Antibody Fv design against the molybdopterin synthase sulfur carrier subunit

Target, the bacterial molybdopterin synthase sulfur carrier subunit: MTRILYFGRVAEKLGTEGALELPAEGLTVREIRRRLADQDEVAADALIRSDVRASVDQVIAGEDALARPDQEIAFFSIFSGG

Starting Fv, with heavy chain (HC) and light chain (LC) each numbered sequentially: VH: QVQLVQSGAEVKKPGSSVKVSCKASGGLFDGYAISWVRQAPGQGLEWMGWIIPDINITNYAQKFQGRVIITADESSNTAYMELNSLKSEDTAVYYCAKQRYDDDDDDDDDDDDDRIIWGQGTMVTVSS VL: DIVLTQTPLSLPVSLGDQASISCRSSQSVPNSKGIYYFHWYLQKPGQSPKLLIYKVSNRVSGVPDRFSGSGSGTDFTLKISRVEAEDLGVYFCSQDDPDINATFGAGTKLELK

The two are predicted to dock like this:
């Protein structure tokens, strides 16, 4: 099980951490998001949003970026607006 | 009033590196993104990347990936941009900018105080 | 990357004229719930850029109501209903999508005839 970090509004809904089984070669951010969202409707509502971004090893990662189990993987929202 | 104060002008040789600092006065970085933007003489604005210091996450423009390192020190309210392997085309004014990031974008938010604040700029001249 | 194309690049005016500046993006500007992260800046000679309008149409506090912004999708406009001397300078449009990088238009110089 790979630890997934949550920050900000995502963490308000899901807590500070999630978990997902990742293969050694990793998965894309898109696939990780989808699998986390499939765990329940609360996770889907929190993660399937245009303003929820991912990071891999503390750098913003696009949807096609690969993330491996030995890397830090996080989801969070970022947009200014108040 | 929050201000961003940048380090002084620098003259550099090609192949060297520069590290520009950006200190926030009158406020903390908590809840903000710090962006770096440059402007070559007579040219437009070019975004280089940003950092969100309180969660320590960075984003780099692809053009600068591998040459730029953006960091922050929350204890001193200072962000840094380091640009390596300088070339003459890197001659520019380098700005930092502070913008509140908002992880609560689902709310009907009528707060219009989320303004980007710019530093005064740091001239970096790369010449042989 | 999103490319922002401003027109015109130079806009000579007389004081009191209405001015209109257009910014067109190469692809739809990302948005959340119909809120576009699209902005307008003014840069006066020797100064850093200053934000005028954020999220398409919201004036920053202290910006006169003669400035208005509008648009959606790929087409955005800044209007000045009656140009004053303090309005002269270079106007930039921008968008700041974290996934695609922030980008800026090339600028429109508002200057006296």
């Amino acid at each position: 099980m790979t630890r997934i970090l949550y920050f900000g509004r995502v963490a308000e809904k899901l807590g500070t951490e999630g978990a997902l089984e990742l293969p050694a070669e990793g998965l894309t951010v898109r696939e990780i998001r989808r699998r986390l969202a499939d765990q329940d409707e609360v996770a889907a509502d929190a993660l399937i949003r245009s303003d929820v971004r991912a990071s891999v090893d503390q750098v913003i990662a696009g949807e096609d970026a690969l993330a491996r189990p030995d890397q830090e993987i996080a989801f969070f929202s970022i947009f200014s607006g108040g | 009033q929050v201000q961003l104060v940048q380090s002084g002008a620098e003259v550099k040789k090609p192949g060297s590196s520069v590290k520009v600092s950006c200190k926030a006065s009158g406020g903390l970085f908590d809840g903000y993104a710090i962006s770096w933007v440059r402007q070559a003489p007579g040219q437009g604005l070019e975004w280089m990347g940003w950092i969100i210091p309180d969660i320590n996450i960075t984003n780099y423009a692809q053009k600068f990936q591998g040459r730029v390192i953006i960091t922050a020190d929350e204890s001193s309210n200072t962000a840094y941009m380091e640009l390596n392997s300088l070339k003459s085309e890197d001659t520019a004014v380098y700005y930092c900018a502070k913008q509140r990031y908002d992880d609560d974008d689902d709310d009907d938010d009528d707060d219009d105080d989320d303004r980007i604040i710019w530093g005064q700029g740091t001239m970096v001249t790369v010449s042989s | 990357d999103i490319v922002l194309t401003q027109t015109p690049l130079s806009l000579p005016v007389s004081l009191g004229d209405q001015a209109s500046i257009s910014c067109r993006s190469s692809q739809s500007v990302p948005n959340s719930k119909g809120i576009y992260y699209f902005h307008w800046y003014l840069q006066k000679p020797g100064q850093s850029p200053k934000l005028l309008i954020y999220k398409v149409s919201n004036r920053v506090s202290g910006v006169p109501d003669r400035f208005s912004g509008s648009g959606s999708g790929t087409d955005f406009t800044l209007k000045i209903s009656r140009v004053e001397a303090e309005d002269l300078g270079v106007y930039f449009c921008s968008q700041d999508d974290p996934d695609i990088n922030a980008t800026f238009g090339a600028g429109t110089k508002l200057e006296l005839k």

All structures and binding effects here were computed, and would need experiments to confirm them.

1. The edit was D to E at HC position 104, where the aspartate lay against target R9 in a salt bridge. The variant was predicted to bind about as well as the starting design, which remained the current lead. The glutamate kept the bridge in a shifted pose, though near the like charge of target E12, so its extra length apparently offered no net benefit.

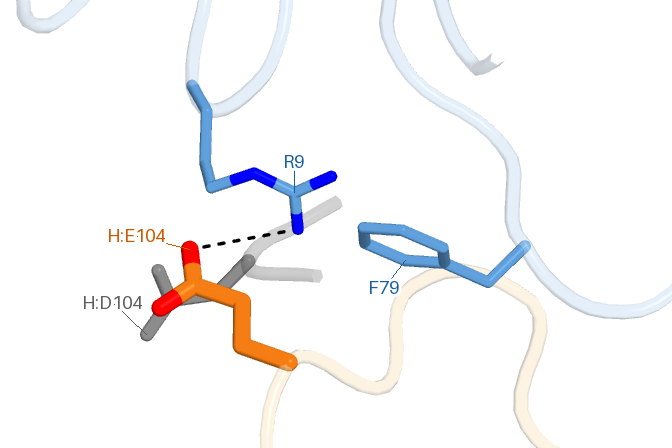
D to E at HC position 104 beside target R9 and F79, with the old side chain gray, the new one orange and target residues blue. Throughout, dashed lines are the polar contacts of just the one model drawn; the discussion ignores those that don't recur across predictions.

2. This variant combined D to E at HC position 103, D to Y at HC 106, D to S at HC 114 and Y to H at LC 37. HC D103 had grazed target R9 and F79, LC Y37 had rested on target F79 and S80, and the other two had no lasting contact. The modelled interaction kept the strength of the current lead, and the edits were dropped. HC E103 brushed target S80 and G81, while LC H37 lost contact. HC A33, Q99 and Y101 closed on target F79, perhaps compensating.

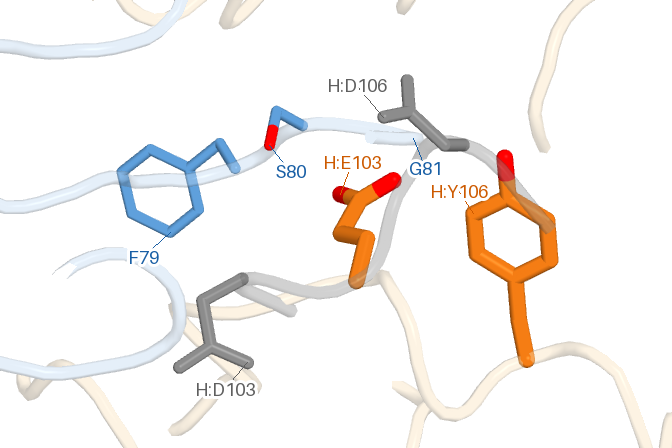
D to E at HC position 103 and D to Y at HC 106 near target F79, S80 and G81, with the old binder laid onto the new pose.

3. The edit was D to N at HC position 114, which had no stable target contact. With it, predicted affinity stayed put, as did the current lead. The asparagine made no contact either, suggesting that this charge mattered little. The pose shifted and HC I52 left target I78 without evident cost.

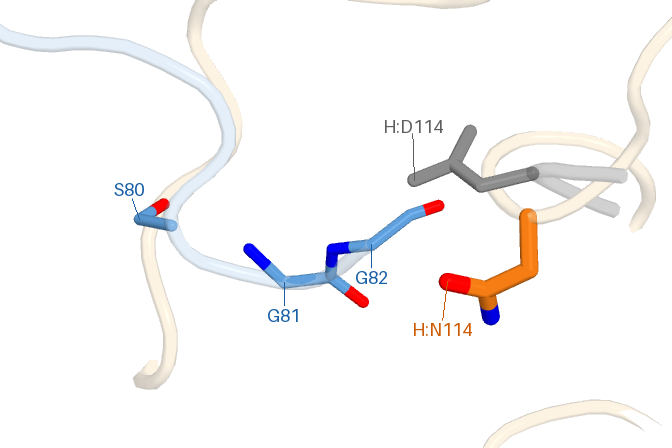
D to N at HC position 114, with target S80, G81 and G82.

4. The edits were I to L at HC position 57, Y to F at HC 101, D to Y at HC 114 and P to W at LC 98. HC I57 had nestled against target S55, Q58, I60 and F76, HC Y101 and LC P98 had met target I78, and HC D114 had been free. Built from the current lead, the variant was the weaker predicted binder and was set aside. It could not be placed reliably on the target, so no contact or single edit explained the loss.

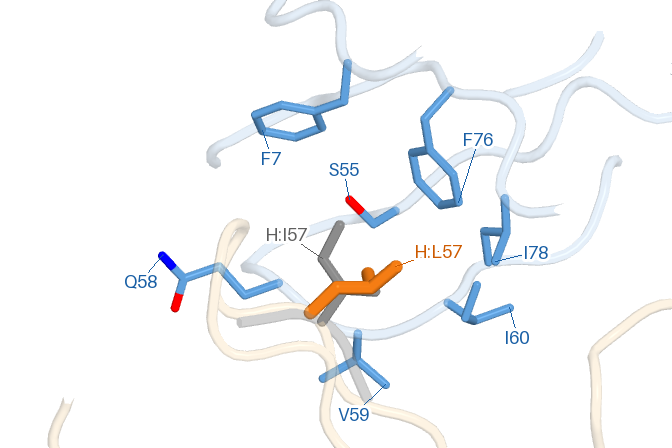
I to L at HC position 57, among target residues including S55, Q58, I60 and F76.

5. The edit was N to G at HC position 56, where the asparagine only skimmed target Q58. Per the model, this probably did not alter affinity, and it was not kept. Glycine skimmed the same residue in a shifted pose, so the side chain seemed to contribute little.

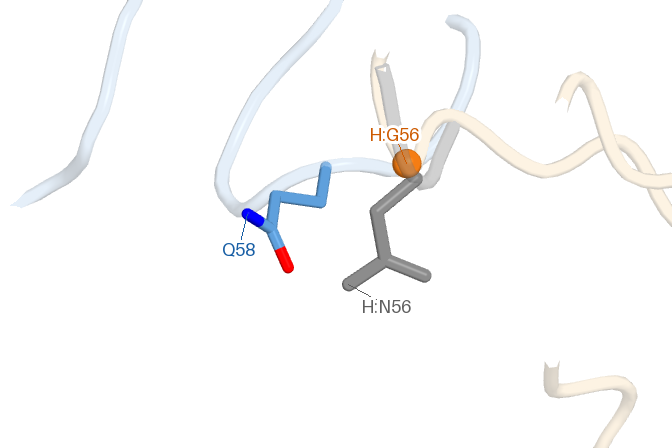
N to G at HC position 56, beside target Q58.

6. The edit was D to S at HC position 111, which had no persistent partner on the target. It was computed to be binding-neutral, and the current lead stood. The serine also found no partner, which probably explained the indifference.

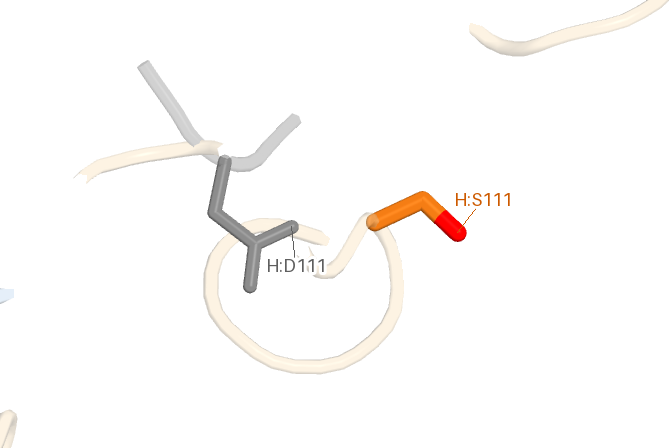
D to S at HC position 111, with the old binder laid onto the new pose and no target residue close enough to draw.

7. The edit was P to G at LC position 98, where the proline sat against target I78. The variant was predicted to bind better and became the current lead. The glycine made a backbone hydrogen bond to target R53 as the pose shifted, while HC I52 left target I78 and HC I57 left target Q58. Removing the rigid proline ring may have let the loop settle more favorably.

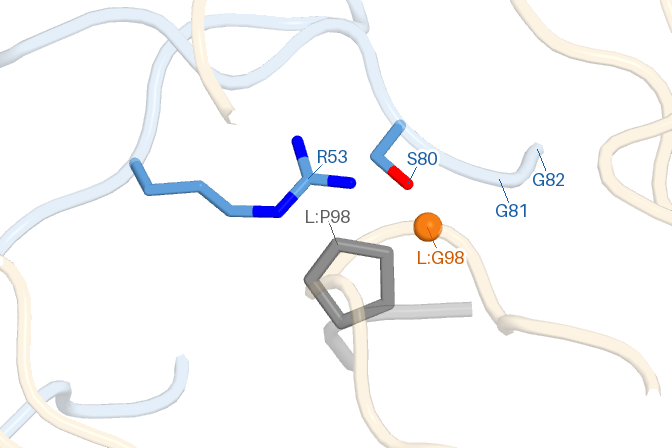
P to G at LC position 98 with target R53, S80, G81 and G82, the old binder laid onto the new pose.

8. The edit was R to V at HC position 100, which had no regular target contact. The modelled interaction lost strength against the current lead, so the arginine stayed. Valine made no contact either, yet the binder adopted a different pose. Direct contacts did not explain this, though the branched side chain may have reshaped the loop.

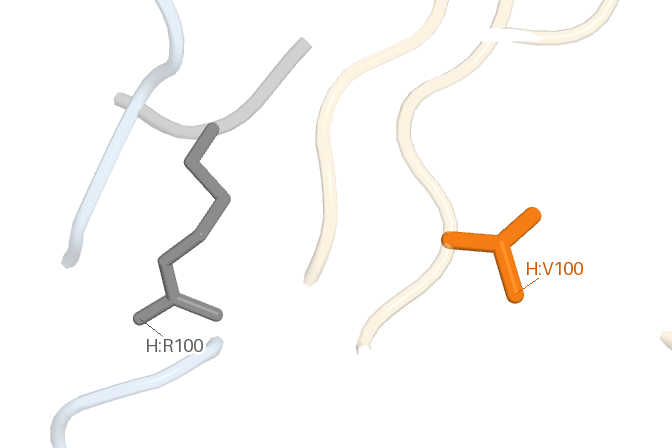
R to V at HC position 100, with the old binder laid onto the new pose and no target residue within drawing range.

9. The edit was D to Q at HC position 104, the salt-bridge partner of target R9. With this edit, affinity was expected to stay about the same, and the current lead was retained. The glutamine lost touch with the target, while HC D103 settled against target F79. Either this bridge was dispensable or the new packing offset its loss.

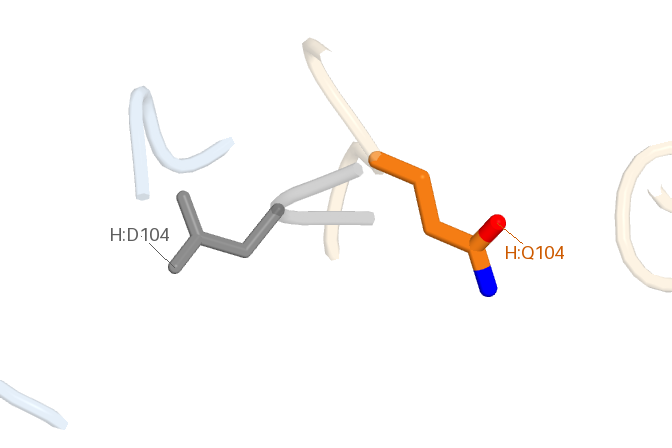
D to Q at HC position 104, with the old binder laid onto the new pose and no target residue near enough to show.

10. This variant joined N to T at HC position 56, Y to M at HC 101, P to S at LC 30 and N to Q at LC 31. HC Y101 had shared a backbone hydrogen bond with target F79. HC N56 and LC N31 had brushed target Q58 and F79 respectively, and LC P30 had been free. Made from the current lead, the variant was by far the weaker predicted binder and was discarded. HC M101 lay against target I78 without the backbone bond, and HC D104 no longer pressed on target R9. Those losses may have mattered, but no edit was isolated.

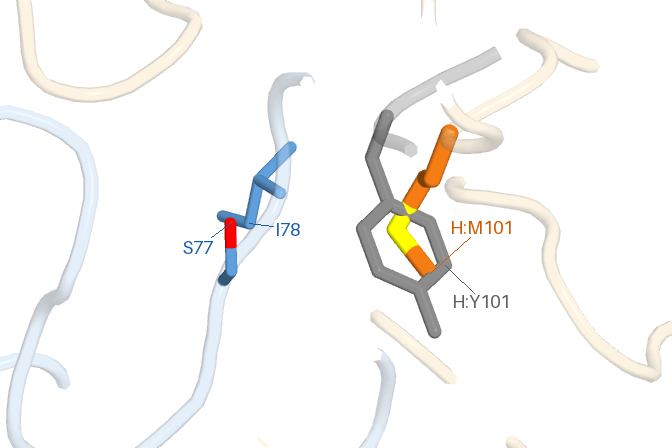
Y to M at HC position 101, beside target S77 and I78.

11. The edit was N to W at HC position 59, where the asparagine leaned on target I60. Per the model, it probably lowered affinity, and it was not adopted. Tryptophan still met target I60, but the pose shifted. Although HC N56 and I57 gained some contacts, HC W50 left target I60, HC I57 left target F7, and HC T58 lost its backbone bond to target Q58. The large ring probably disturbed its neighbors' fit.

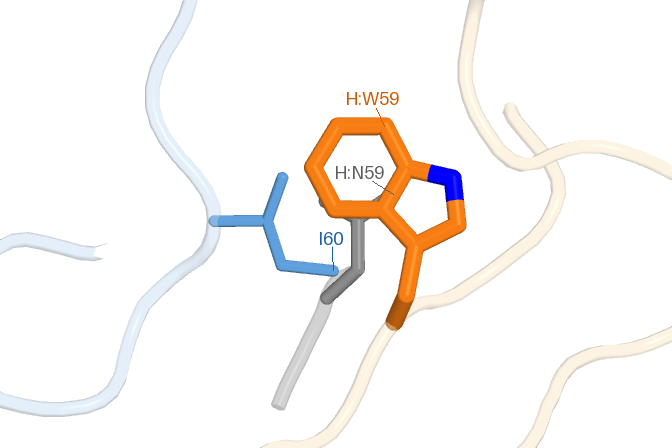
N to W at HC position 59, beside target I60.

12. The edit was N to Y at HC position 59, again replacing the asparagine against target I60. It was a predicted loss for binding and was dropped. Tyrosine kept the contact, so the contacts gave no explanation. Together with the tryptophan result, it suggested that aromatic bulk suited this site poorly.

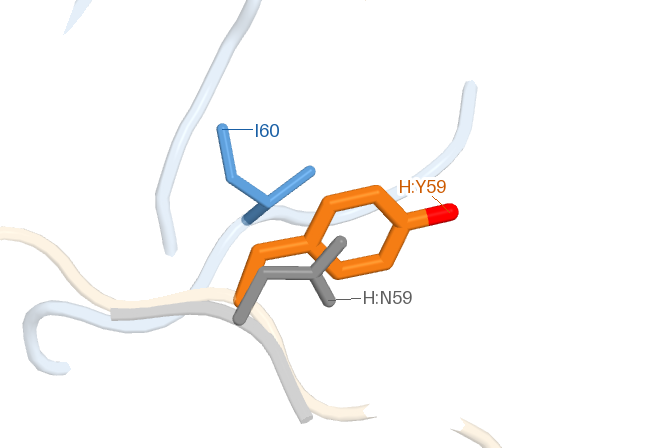
N to Y at HC position 59, beside target I60.

13. The edits were D to E at HC positions 102 and 103, N to D at LC 31 and I to L at LC 100. Both aspartates had grazed target R9 and F79, LC N31 had grazed target F79, and LC I100 had rested on target I78 and S80. The variant was predicted to bind better and became the current lead with all four edits. HC E103 formed a salt bridge with target R9 and lay against target F79, as HC D104 eased off that arginine. HC E102 made only light contact, LC D31 made none, and LC L100 kept the old packing. Glutamate's longer reach at HC 103 was a plausible cause, though it was never tested alone.

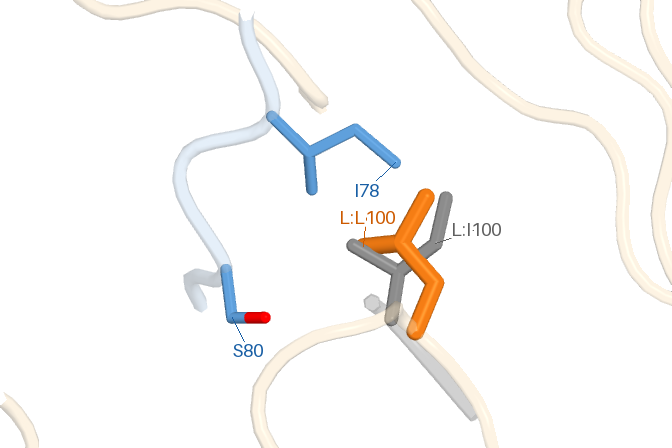
I to L at LC position 100, beside target I78 and S80.

14. This variant carried I to Y at HC position 57, E to I at HC 103, R to N at HC 115 and Y to H at LC 54. HC I57 had covered target S55, Q58, I60 and F76, and HC E103 had engaged target R9 and F79. HC R115 had skimmed target G82, while LC Y54, in the framework, had no lasting contact. The modelled interaction lost a great deal of strength against the current lead, which stood. No trustworthy pose emerged, so crowding at HC 57 and the missing charge at HC 103 remained guesses.

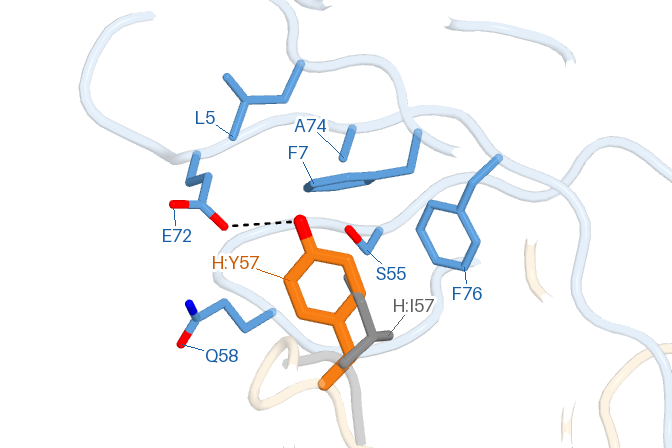
I to Y at HC position 57, among target residues including F7, S55, Q58 and F76.

15. The edit was I to S at HC position 52, where the isoleucine touched target I78. With it, predicted affinity fell sharply, and the edit was rejected. Serine made no stable contact, HC E103 came off target F79, and LC D96 lost its hydrogen bond to target S80. Earlier variants had lost the contact with target I78 harmlessly, so the likelier cause was removing hydrophobic bulk that supported the surrounding interface.

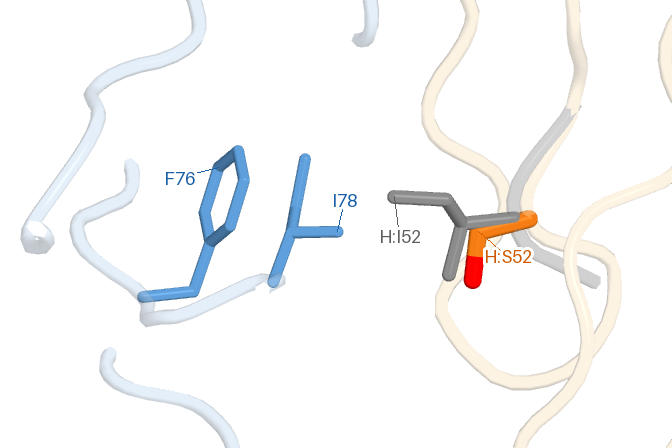
I to S at HC position 52, beside target F76 and I78.

16. The edits were N to R at HC position 59, E to F at HC 103, G to Q at LC 98 and D to W at LC 99. HC N59 had met target I60, and HC E103 had met target R9 and F79. LC G98 had hydrogen-bonded to target R53, while LC D99 had formed a salt bridge with it and touched target I60. Derived from the current lead, the variant was much the weaker predicted binder and was abandoned. Its placement was uncertain. Removing acidic partners of both target arginines may have hurt, but the edits could not be separated.

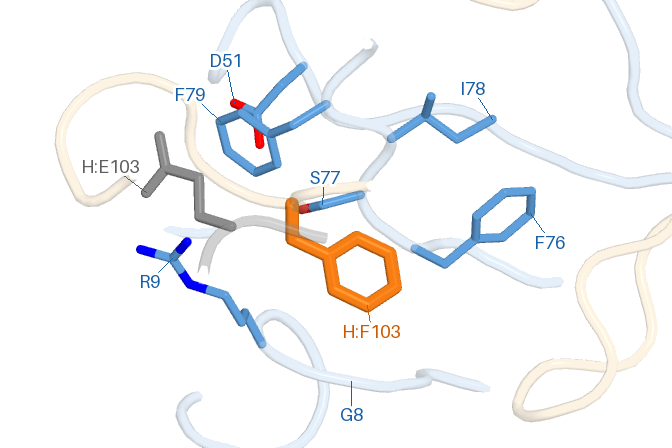
E to F at HC position 103 near target residues including R9 and F79, with the variant laid onto the earlier design's pose.

17. The edit was R to S at HC position 100, where the arginine now brushed target F79 and G81. Per the model, it probably left affinity unchanged, and it was not carried forward. Serine made no lasting contact. HC E102 gained hydrogen bonds to target S77 and the backbone of target R9, and LC D31 replaced LC D96 in bonding to target S80. These may have balanced the loss of the HC E103 salt bridge and of LC Y37's contact with target G81.

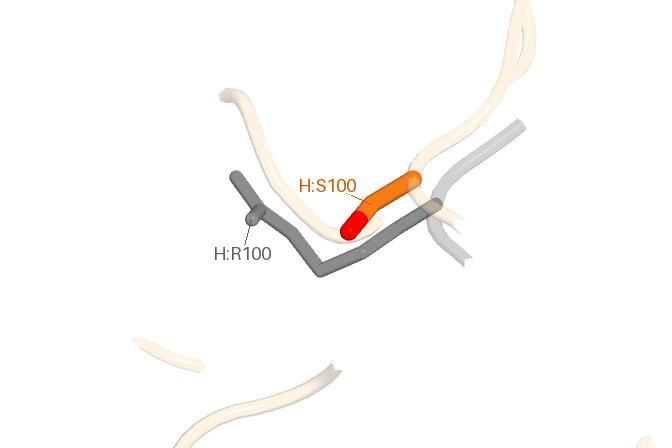
R to S at HC position 100, with no target residue close enough to draw.

18. The edit was I to L at HC position 52, replacing the isoleucine against target I78. It was a large predicted gain for binding and was kept. Leucine lay against target F76 instead. HC D105 gained a salt bridge with target R9 and LC L100 a backbone hydrogen bond to target S80, while LC Y37 left target G81 and LC G98 lost its bond to target R53. The same hydrophobic bulk, branched differently, probably seated the interface better.

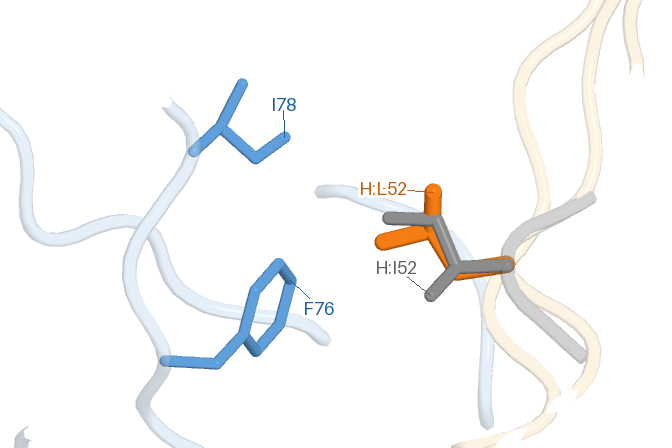
I to L at HC position 52, beside target F76 and I78.

Variant 18 was the best overall, with a confidently modelled interface and far better predicted binding than the start. Its HC carried I to L at position 52 and D to E at 102 and 103. Its LC carried N to D at position 31, P to G at 98 and I to L at 100.

Final design: VH: QVQLVQSGAEVKKPGSSVKVSCKASGGLFDGYAISWVRQAPGQGLEWMGWILPDINITNYAQKFQGRVIITADESSNTAYMELNSLKSEDTAVYYCAKQRYEEDDDDDDDDDDDRIIWGQGTMVTVSS VL: DIVLTQTPLSLPVSLGDQASISCRSSQSVPDSKGIYYFHWYLQKPGQSPKLLIYKVSNRVSGVPDRFSGSGSGTDFTLKISRVEAEDLGVYFCSQDDGDLNATFGAGTKLELK

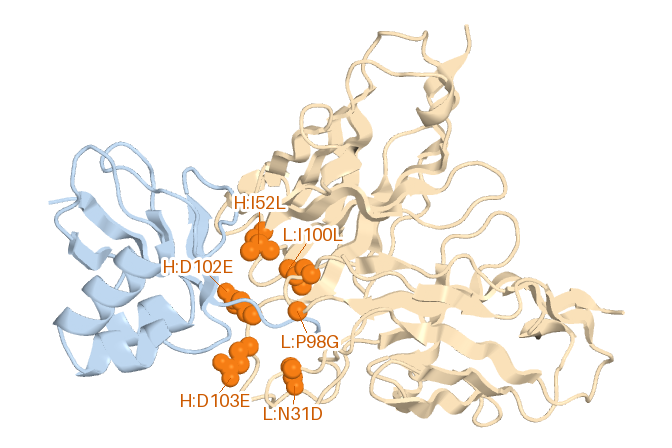
The whole final complex, with the target pale blue, the binder pale orange and side chains that differ from the start as orange spheres.

The predictions favored a hydrophobic surface of HC W50, L52, I55 and I57 over target F7, I60, F76 and I78, with leucine the best residue tried at HC 52. Backbone hydrogen bonds tied HC T58 to target Q58 and I60, HC Y101 to target F79, and LC G98 and L100 to target S80, which LC Y37 and D96 also engaged. Glycine was preferred to proline at LC 98. The favored design met the target's arginines with acidic side chains: HC E103 and D105 for R9, and LC D99 for R53.

The predictions disfavored a small polar residue at HC 52, aromatic rings at HC 59 and valine at HC 100. Combinations that replaced HC I57, put methionine at HC 101 or removed the acid at HC 103 also fared poorly, although individual blame was uncertain. Single edits at HC 56, 104, 111 and 114 made little predicted difference.